The surface covered by this nanobody lay mostly across the β-strands of its target, a bacterial 5-hydroxyisourate hydrolase, and extended onto the adjoining loops. It combined leucines, prolines and glycines with histidines, tyrosines and several charged side chains.

Target sequence: MPAKLSTHVLDTMHGRPAAGVALSLYRLDAAPDAWCLLVQTTTNADGRTDAPLLVADALLAGVYEIRFQIGAYFAALGVTSPTPDAPAFLDEVPIRFGISDPTAAYHVPLLATPWSYGTYRGS

Starting nanobody sequence: QLQLVESGGGLVQAGGSLRLSCTASGSANAMGWFRQGPGKEREFVAVIIVPGGQTYYVDSVKGRFTISRDNAKNTLYLQMNSLKSEDTAVYYCAAFSLTDESSKIYWGKGTRVTVSS

Here is the predicted structure of the unmutated complex.
């Protein structure tokens, strides 16, 4: 299997792929406690990114975090109406995970509603 | 093709209980229940992530409904307690196969639950 990191977003509230979700991938710098931005992208109509977030030599062992803009997604659908005084319950959803074998494939999907989320290592 | 067959719906008095079942012809990464009440859009009820067994619920059913799965039988359950008239709906089983190459969402035909006062 080629080394890669990929993601997927399901709009669990509606039981459909979450298209147009902005997301960013970071890797934790060894020191100081700083995050290095690697990728900024959006999900396509199938709820995936058009290319893997990382492939081949770009995939390194380390601690990673994908930050999904879930609040903006549901707000754009009119499901929630956040204001500065009444922020959305879920806004930016961070998924932190470790990669110890940089030669493996990693698929890290997100299932989200306006009030809950879940993840797992997929295939 | 993954096929989903629901059962266990019926007529029940308010305050009563029902247990829905959904048998799947194959595996999925997540499975869930959705429902569609009269004149309403289909809405999320509960989901279970198959690896690890984490569960999530819509607020209106928390504490009353329990989703669970029997891995050996490929069967998803929804235990519904303290039923209310607003729980009246057709309940659909769903399975989500979300991979790096595809997004496949499979639906059952549904089972009707009617809660009478």
């Amino acid at each position: 299997m080629p080394a890669k990191l990929s993601t997927h977003v399901l709009d669990t509230m509606h039981g459909r792929p979450a298209a147009g979700v902005a997301l960013s991938l970071y890797r934790l710098d060894a020191a100081p406690d700083a995050w290095c931005l690697l990728v900024q992208t959006t999900t396509n109509a199938d709820g995936r990114t058009d290319a893997p977030l990382l492939v081949a030599d770009a995939l390194l062992a380390g601690v990673y975090e994908i930050r999904f803009q879930i609040g903006a997604y549901f707000a754009a659908l009119g499901v929630t109406s956040p204001t500065p005084d009444a922020p959305a319950f879920l806004d930016e959803v961070p998924i932190r995970f470790g990669i110890s074998d940089p030669t493996a494939a990693y698929h890290v999907p997100l299932l989200a509603t306006p009030w809950s989320y879940g993840t797992y290592r997929g295939s | 093709q993954l096929q989903l067959v629901e059962s266990g719906g019926g007529l029940v008095q308010a305050g009563g209980s029902l247990r829905l079942s959904c048998t799947a012809s194959g595996s999925a990464n997540a499975m869930g229940w959705f429902r569609q009440g009269p004149g309403k859009e289909r809405e999320f009820v509960a989901v279970i992530i198959v690896p690890g067994g984490q569960t999530y619920y819509v607020d209106s059913v928390k504490g009353r409904f329990t989703i669970s799965r029997d891995n050996a039988k490929n069967t998803l359950y929804l235990q519904m307690n303290s039923l209310k008239s607003e729980d009246t709906a057709v309940y659909y089983c769903a399975a989500f196969s979300l991979t790096d190459e595809s997004s496949k969402i499979y639906w059952g035909k549904g089972t009707r639950v009617t809660v009478s006062s």

All structures and binding outcomes described here were predicted computationally, and none was measured. Residues are numbered sequentially along each chain, without an antibody numbering scheme. Each variant was made from, and compared with, the parent sequence, meaning the best design up to that point.

The binder mutation S102G caused a large fall in predicted affinity. The serine had only grazed target H8, D46 and R48, yet the glycine variant could not be placed reliably on the target. Such light contacts hardly explain the result, but glycine allows more backbone conformations and may have loosened the binding loop.

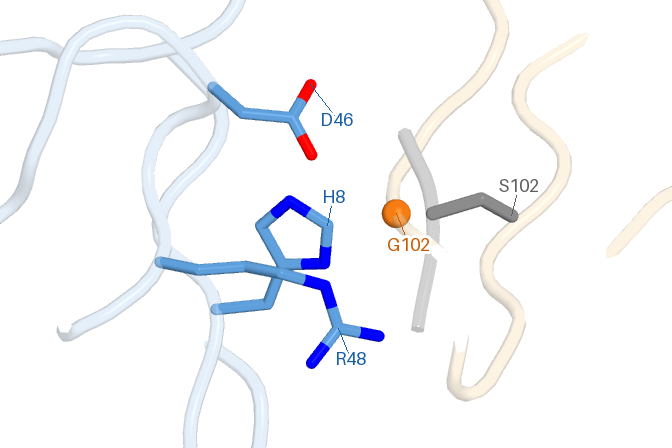
S102G is shown near target H8, D46 and R48, with the old side chain in gray, the new residue in orange and target residues in blue. Throughout, dashed lines are the polar contacts of just the one model drawn; the text counts only contacts that most of the models share.

With N29D, the modelled interaction became much stronger. Both side chains rested against target Y120, but elsewhere binder L98 gained contact with target L111, and the backbone of binder D100 gained a hydrogen bond to target H107. Aspartate adds a negative charge with little change in shape and may have subtly reseated the binder. This variant became the parent sequence.

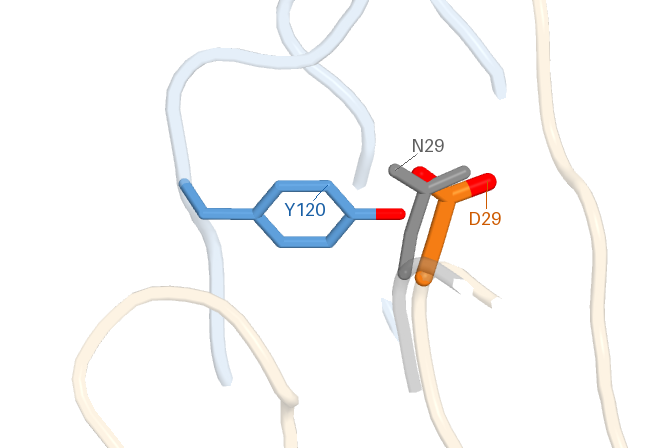
N29D is shown beside target Y120.

F96R was predicted to be severely damaging. The binder's phenylalanine had lain against target L10 and G15, whereas arginine left the binding arrangement uncertain. A leucine and a glycine offer little to compensate for a buried charge, which probably made arginine a poor match.

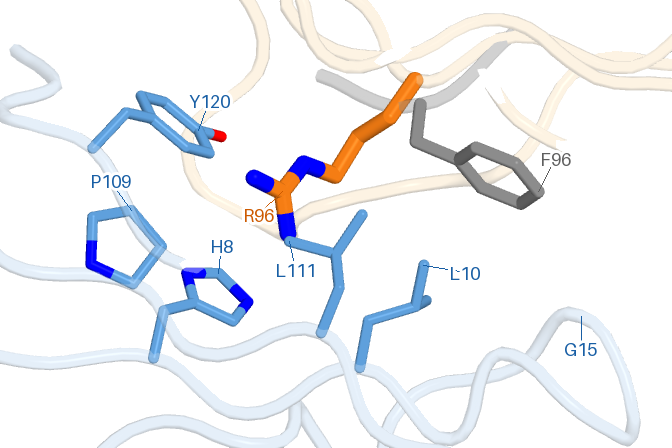
The F96R variant is laid onto the parent's pose, among target H8, L10, G15, P109, L111 and Y120.

Predicted affinity also fell steeply with F96Y. Tyrosine kept the contact with target L10 but lost G15. Binder I49 shifted from target G118 to L111, and backbone hydrogen bonds to target H107 and R48 disappeared. Together with the arginine result, this suggested a snug, nonpolar site that could not accommodate even an added hydroxyl.

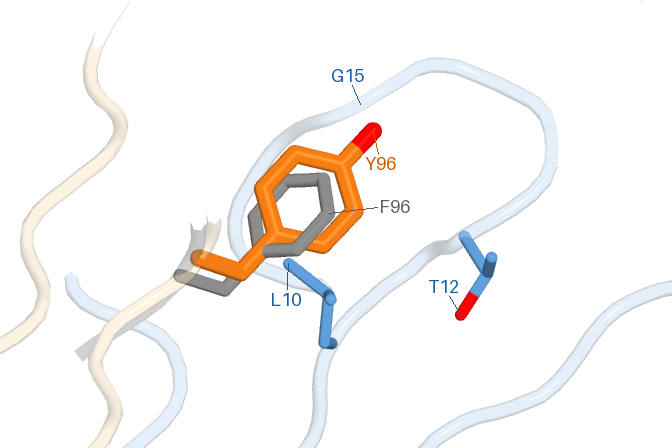
F96Y is shown with target L10, T12 and G15.

The pair Q54R+D100E was predicted to be tolerated, with no clear gain. Binder position 54 made no persistent target contact with either side chain. Glutamate preserved the aspartate's salt bridge to target K4 and its backbone hydrogen bonds to R48 and H107, though not the one to S123. The conserved interactions were consistent with a neutral result, and the parent sequence was retained.

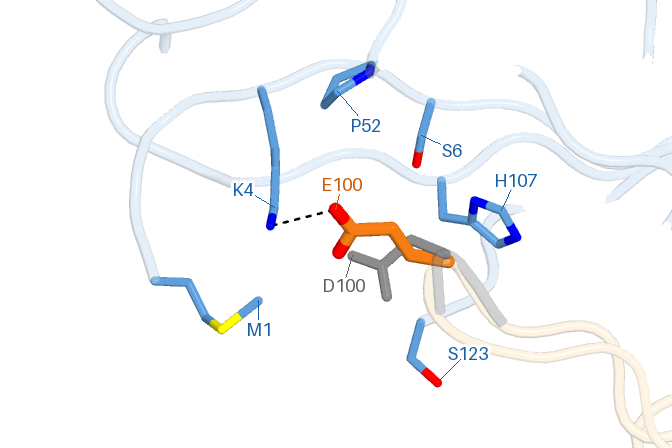
D100E is shown near target K4, S6, H107 and S123.

S103H made the modelled interaction far weaker. Serine had sat against target D46 and bonded to it through the binder backbone. Histidine formed hydrogen bonds to target H8 and the D46 backbone and reached P17, while binder I105 lost its own contact with that proline. The larger ring may have made its new contacts by crowding a neighbour.

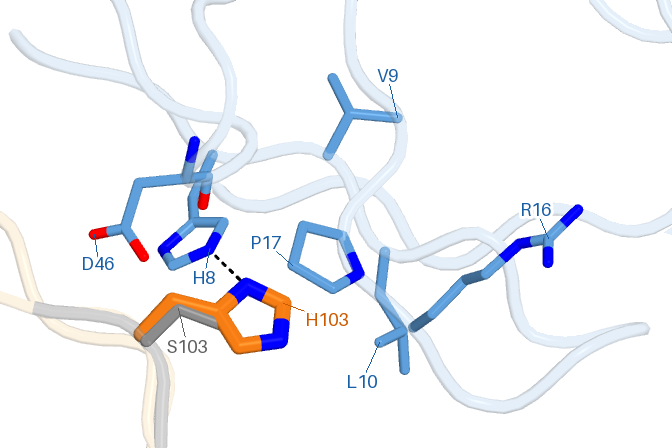
S103H is shown among target H8, R16, P17 and D46.

Predicted affinity rose with T55A+D100P, and both mutations were carried forward. Binder position 55 had no lasting target contact before or after. Proline gave up the salt bridge to target K4 and hydrogen bonds to H107 and S123, but still touched H107 and kept the backbone bond to R48. Nearby, binder L98 gained target P109, while binder T99 lost a backbone bond to target H107. Proline may have stiffened the loop usefully, although neither mutation could be credited separately.

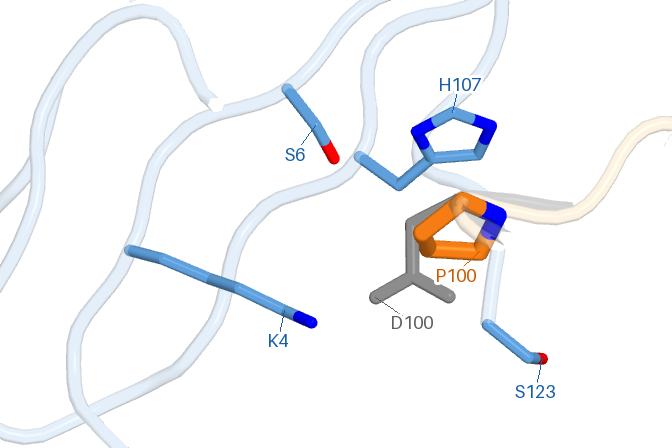
D100P is shown with target K4, S6, H107 and S123.

With I49T, predicted affinity fell. Isoleucine had spanned target G118 and Y120, whereas the smaller, more polar threonine reached only Y120. Binder V47 picked up target L111, but binder L98 lost target P109 and L111, and binder Y56 lost its hydrogen bond to target Y117. Isoleucine's nonpolar bulk probably helped seat this side of the interface.

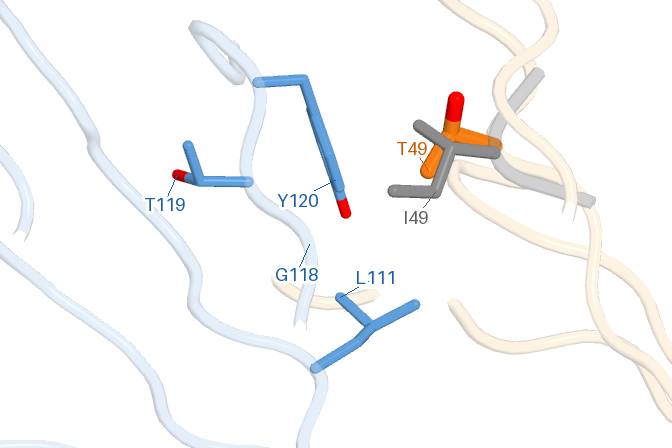
I49T is shown beside target L111, G118, T119 and Y120.

L98T was predicted to be highly damaging. The binder's leucine had touched target H8, L10, P109 and L111 while its backbone bonded to H107. No dependable model of the complex emerged with threonine, which was presumably too short and polar to fill this largely hydrophobic patch.

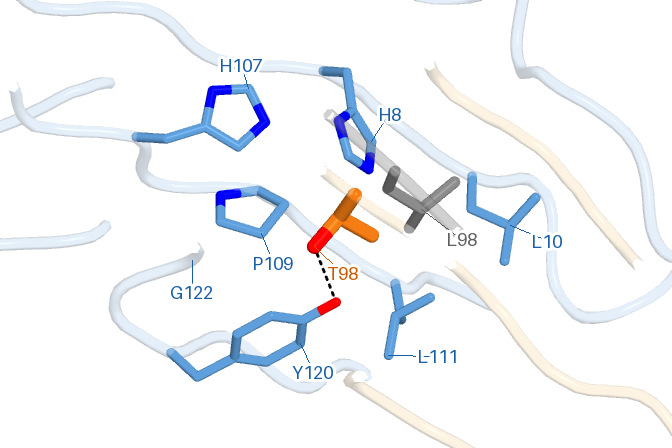
L98T is shown among target H8, L10, H107, P109 and L111.

The modelled interaction weakened greatly with I105P. Isoleucine had covered target R16 and P17, but proline merely brushed G15. Binder S103 also lost its backbone bond to target D46, and binder Y56 its contact with target S116. Proline has less reach and constrains the backbone, so it may have both removed packing and distorted the loop.

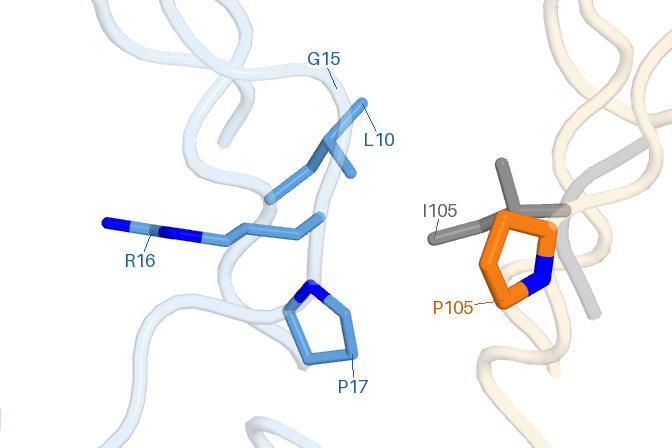
I105P is shown with target L10, G15, R16 and P17.

V47S left predicted affinity essentially unchanged. Valine had rested on target T12, which serine only skimmed, and other binder residues lost contacts with target T113, G118 and P109. This small nonpolar side chain therefore seemed to contribute little on balance. The mutation was not carried forward.

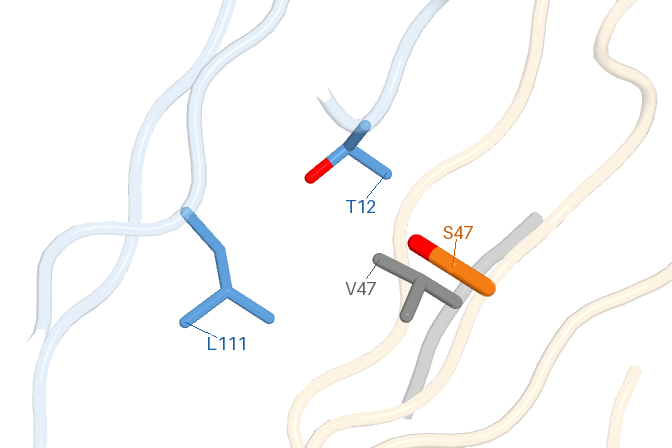
V47S is shown near target T12 and L111.

P100L produced a sharp drop in predicted affinity. Leucine kept the backbone bond to target R48 but leaned on K4 in place of H107, and binder S103 lost its backbone bond to target D46. The loss of packing against target H107, perhaps combined with a more mobile loop, offered a plausible explanation.

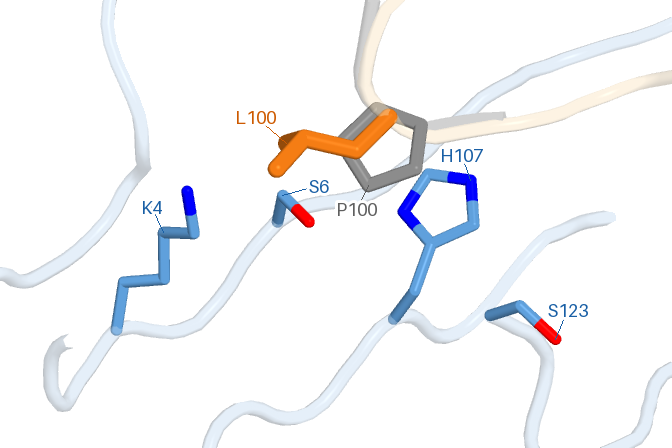
P100L is shown with target K4, S6, H107 and S123.

The reversion D29N weakened the modelled interaction. Either binder residue lay against target Y120, so the contacts did not explain the difference. The result nevertheless showed that the preference for aspartate persisted in a parent sequence containing T55A+D100P.

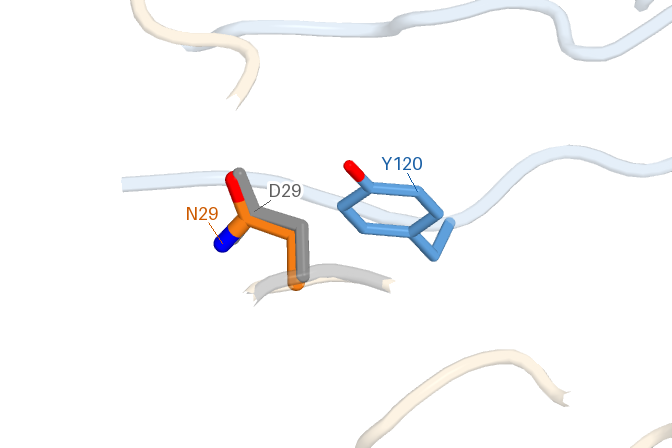
D29N is shown next to target Y120.

Y56M was predicted to be advantageous and entered the parent sequence. Tyrosine had lain along target S116, Y117 and G118, with a hydrogen bond to the Y117 backbone. Methionine touched target L111, S116 and Y117, and binder Q54 now bonded to that backbone, although binder L98 lost target P109. The flexible, nonpolar side chain may have fitted better against the leucine while its neighbour supplied the polar contact.

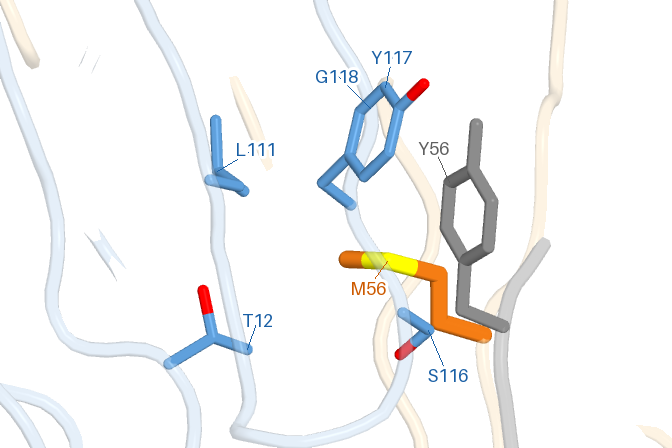
Y56M is shown among target T12, L111, S116, Y117 and G118.

V47F lowered predicted affinity. Where valine had touched only target T12, phenylalanine also reached L10 and L111, but binder M56 lost its contact with target L111. Since serine had been tolerated here, excess bulk was the likely problem, with the ring competing against methionine for the same surface.

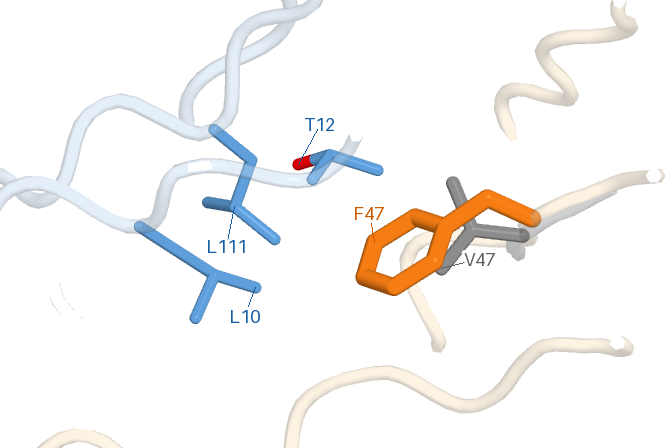
V47F is shown with target L10, T12 and L111.

The modelled interaction also became weaker with D29Y. Tyrosine kept the aspartate's contact with target Y120, extended to G122 and S123, and formed a hydrogen bond to S123. However, binder P51 lost target Y120, and binder M56 and L98 both lost target L111. New contacts at the end of the target chain apparently did not repay the loss of this packing or of the negative charge.

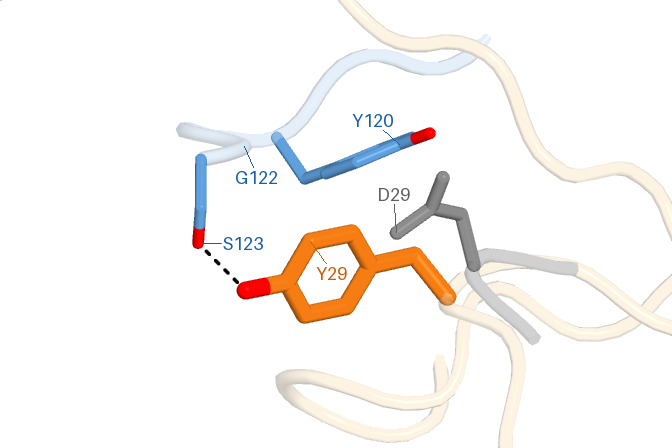
D29Y is shown beside target Y120, G122 and S123.

For P51I+P100Y, predicted affinity stayed about level, and the parent sequence was kept. Binder position 51 touched target Y120 as either residue. At position 100, tyrosine retained proline's contacts with target R48 and H107, added a backbone bond to H107, and spread onto K4, S6 and P52. Binder S103 lost its bond to target D46, as it had with P100L, so that loss alone was unlikely to explain the leucine result. Tyrosine's broader packing may have compensated for removing proline, but its effect could not be separated from that of P51I.

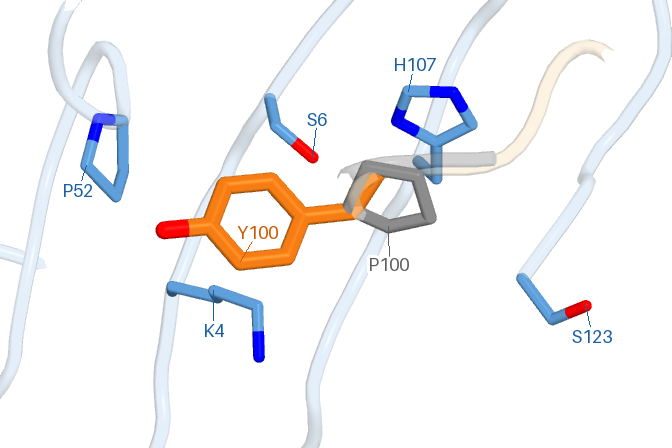
P100Y is shown among target K4, S6, P52, H107 and S123.

The best design overall carried N29D+T55A+Y56M+D100P. Its predicted affinity was far above that of the starting nanobody, and its interface was modelled with confidence.

Final nanobody sequence: QLQLVESGGGLVQAGGSLRLSCTASGSADAMGWFRQGPGKEREFVAVIIVPGGQAMYVDSVKGRFTISRDNAKNTLYLQMNSLKSEDTAVYYCAAFSLTPESSKIYWGKGTRVTVSS

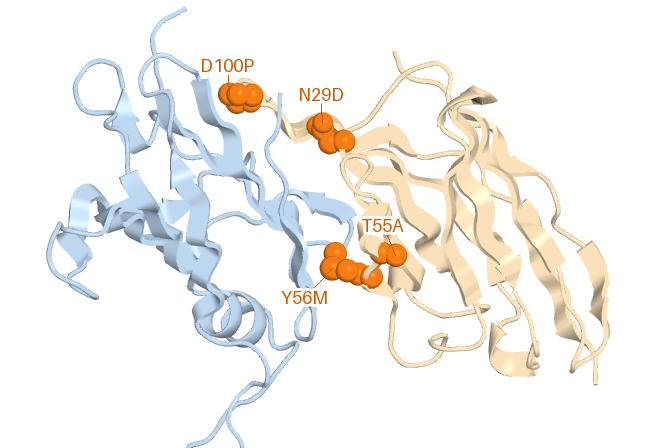
The whole final complex is shown with the target in pale blue, the binder in pale orange and the side chains that differ from the start as orange spheres.

Taken together, the predictions favored a binder with closely fitted nonpolar side chains over the target's strands. Binder F96 and L98 covered the patch around target L10 and L111, binder I105 lay on target R16 and P17, and binder I49 met target G118 and Y120. Methionine was preferred to tyrosine at binder position 56, aspartate to asparagine or tyrosine at 29, and a small side chain to an aromatic ring at 47.

In the binder loop whose backbone bonded to target H8, D46, R48 and H107, the predictions favored keeping serine at 102 and 103. Position 100 was best served by a residue that packed against target H107, such as proline, and a salt bridge there appeared dispensable. The changes to avoid were added polarity at 49, 96 or 98, leucine at 100, glycine at 102 and proline at 105. Larger rings at 29, 47 and 103 were also disfavored, each having gained contacts of its own while other binder residues lost theirs.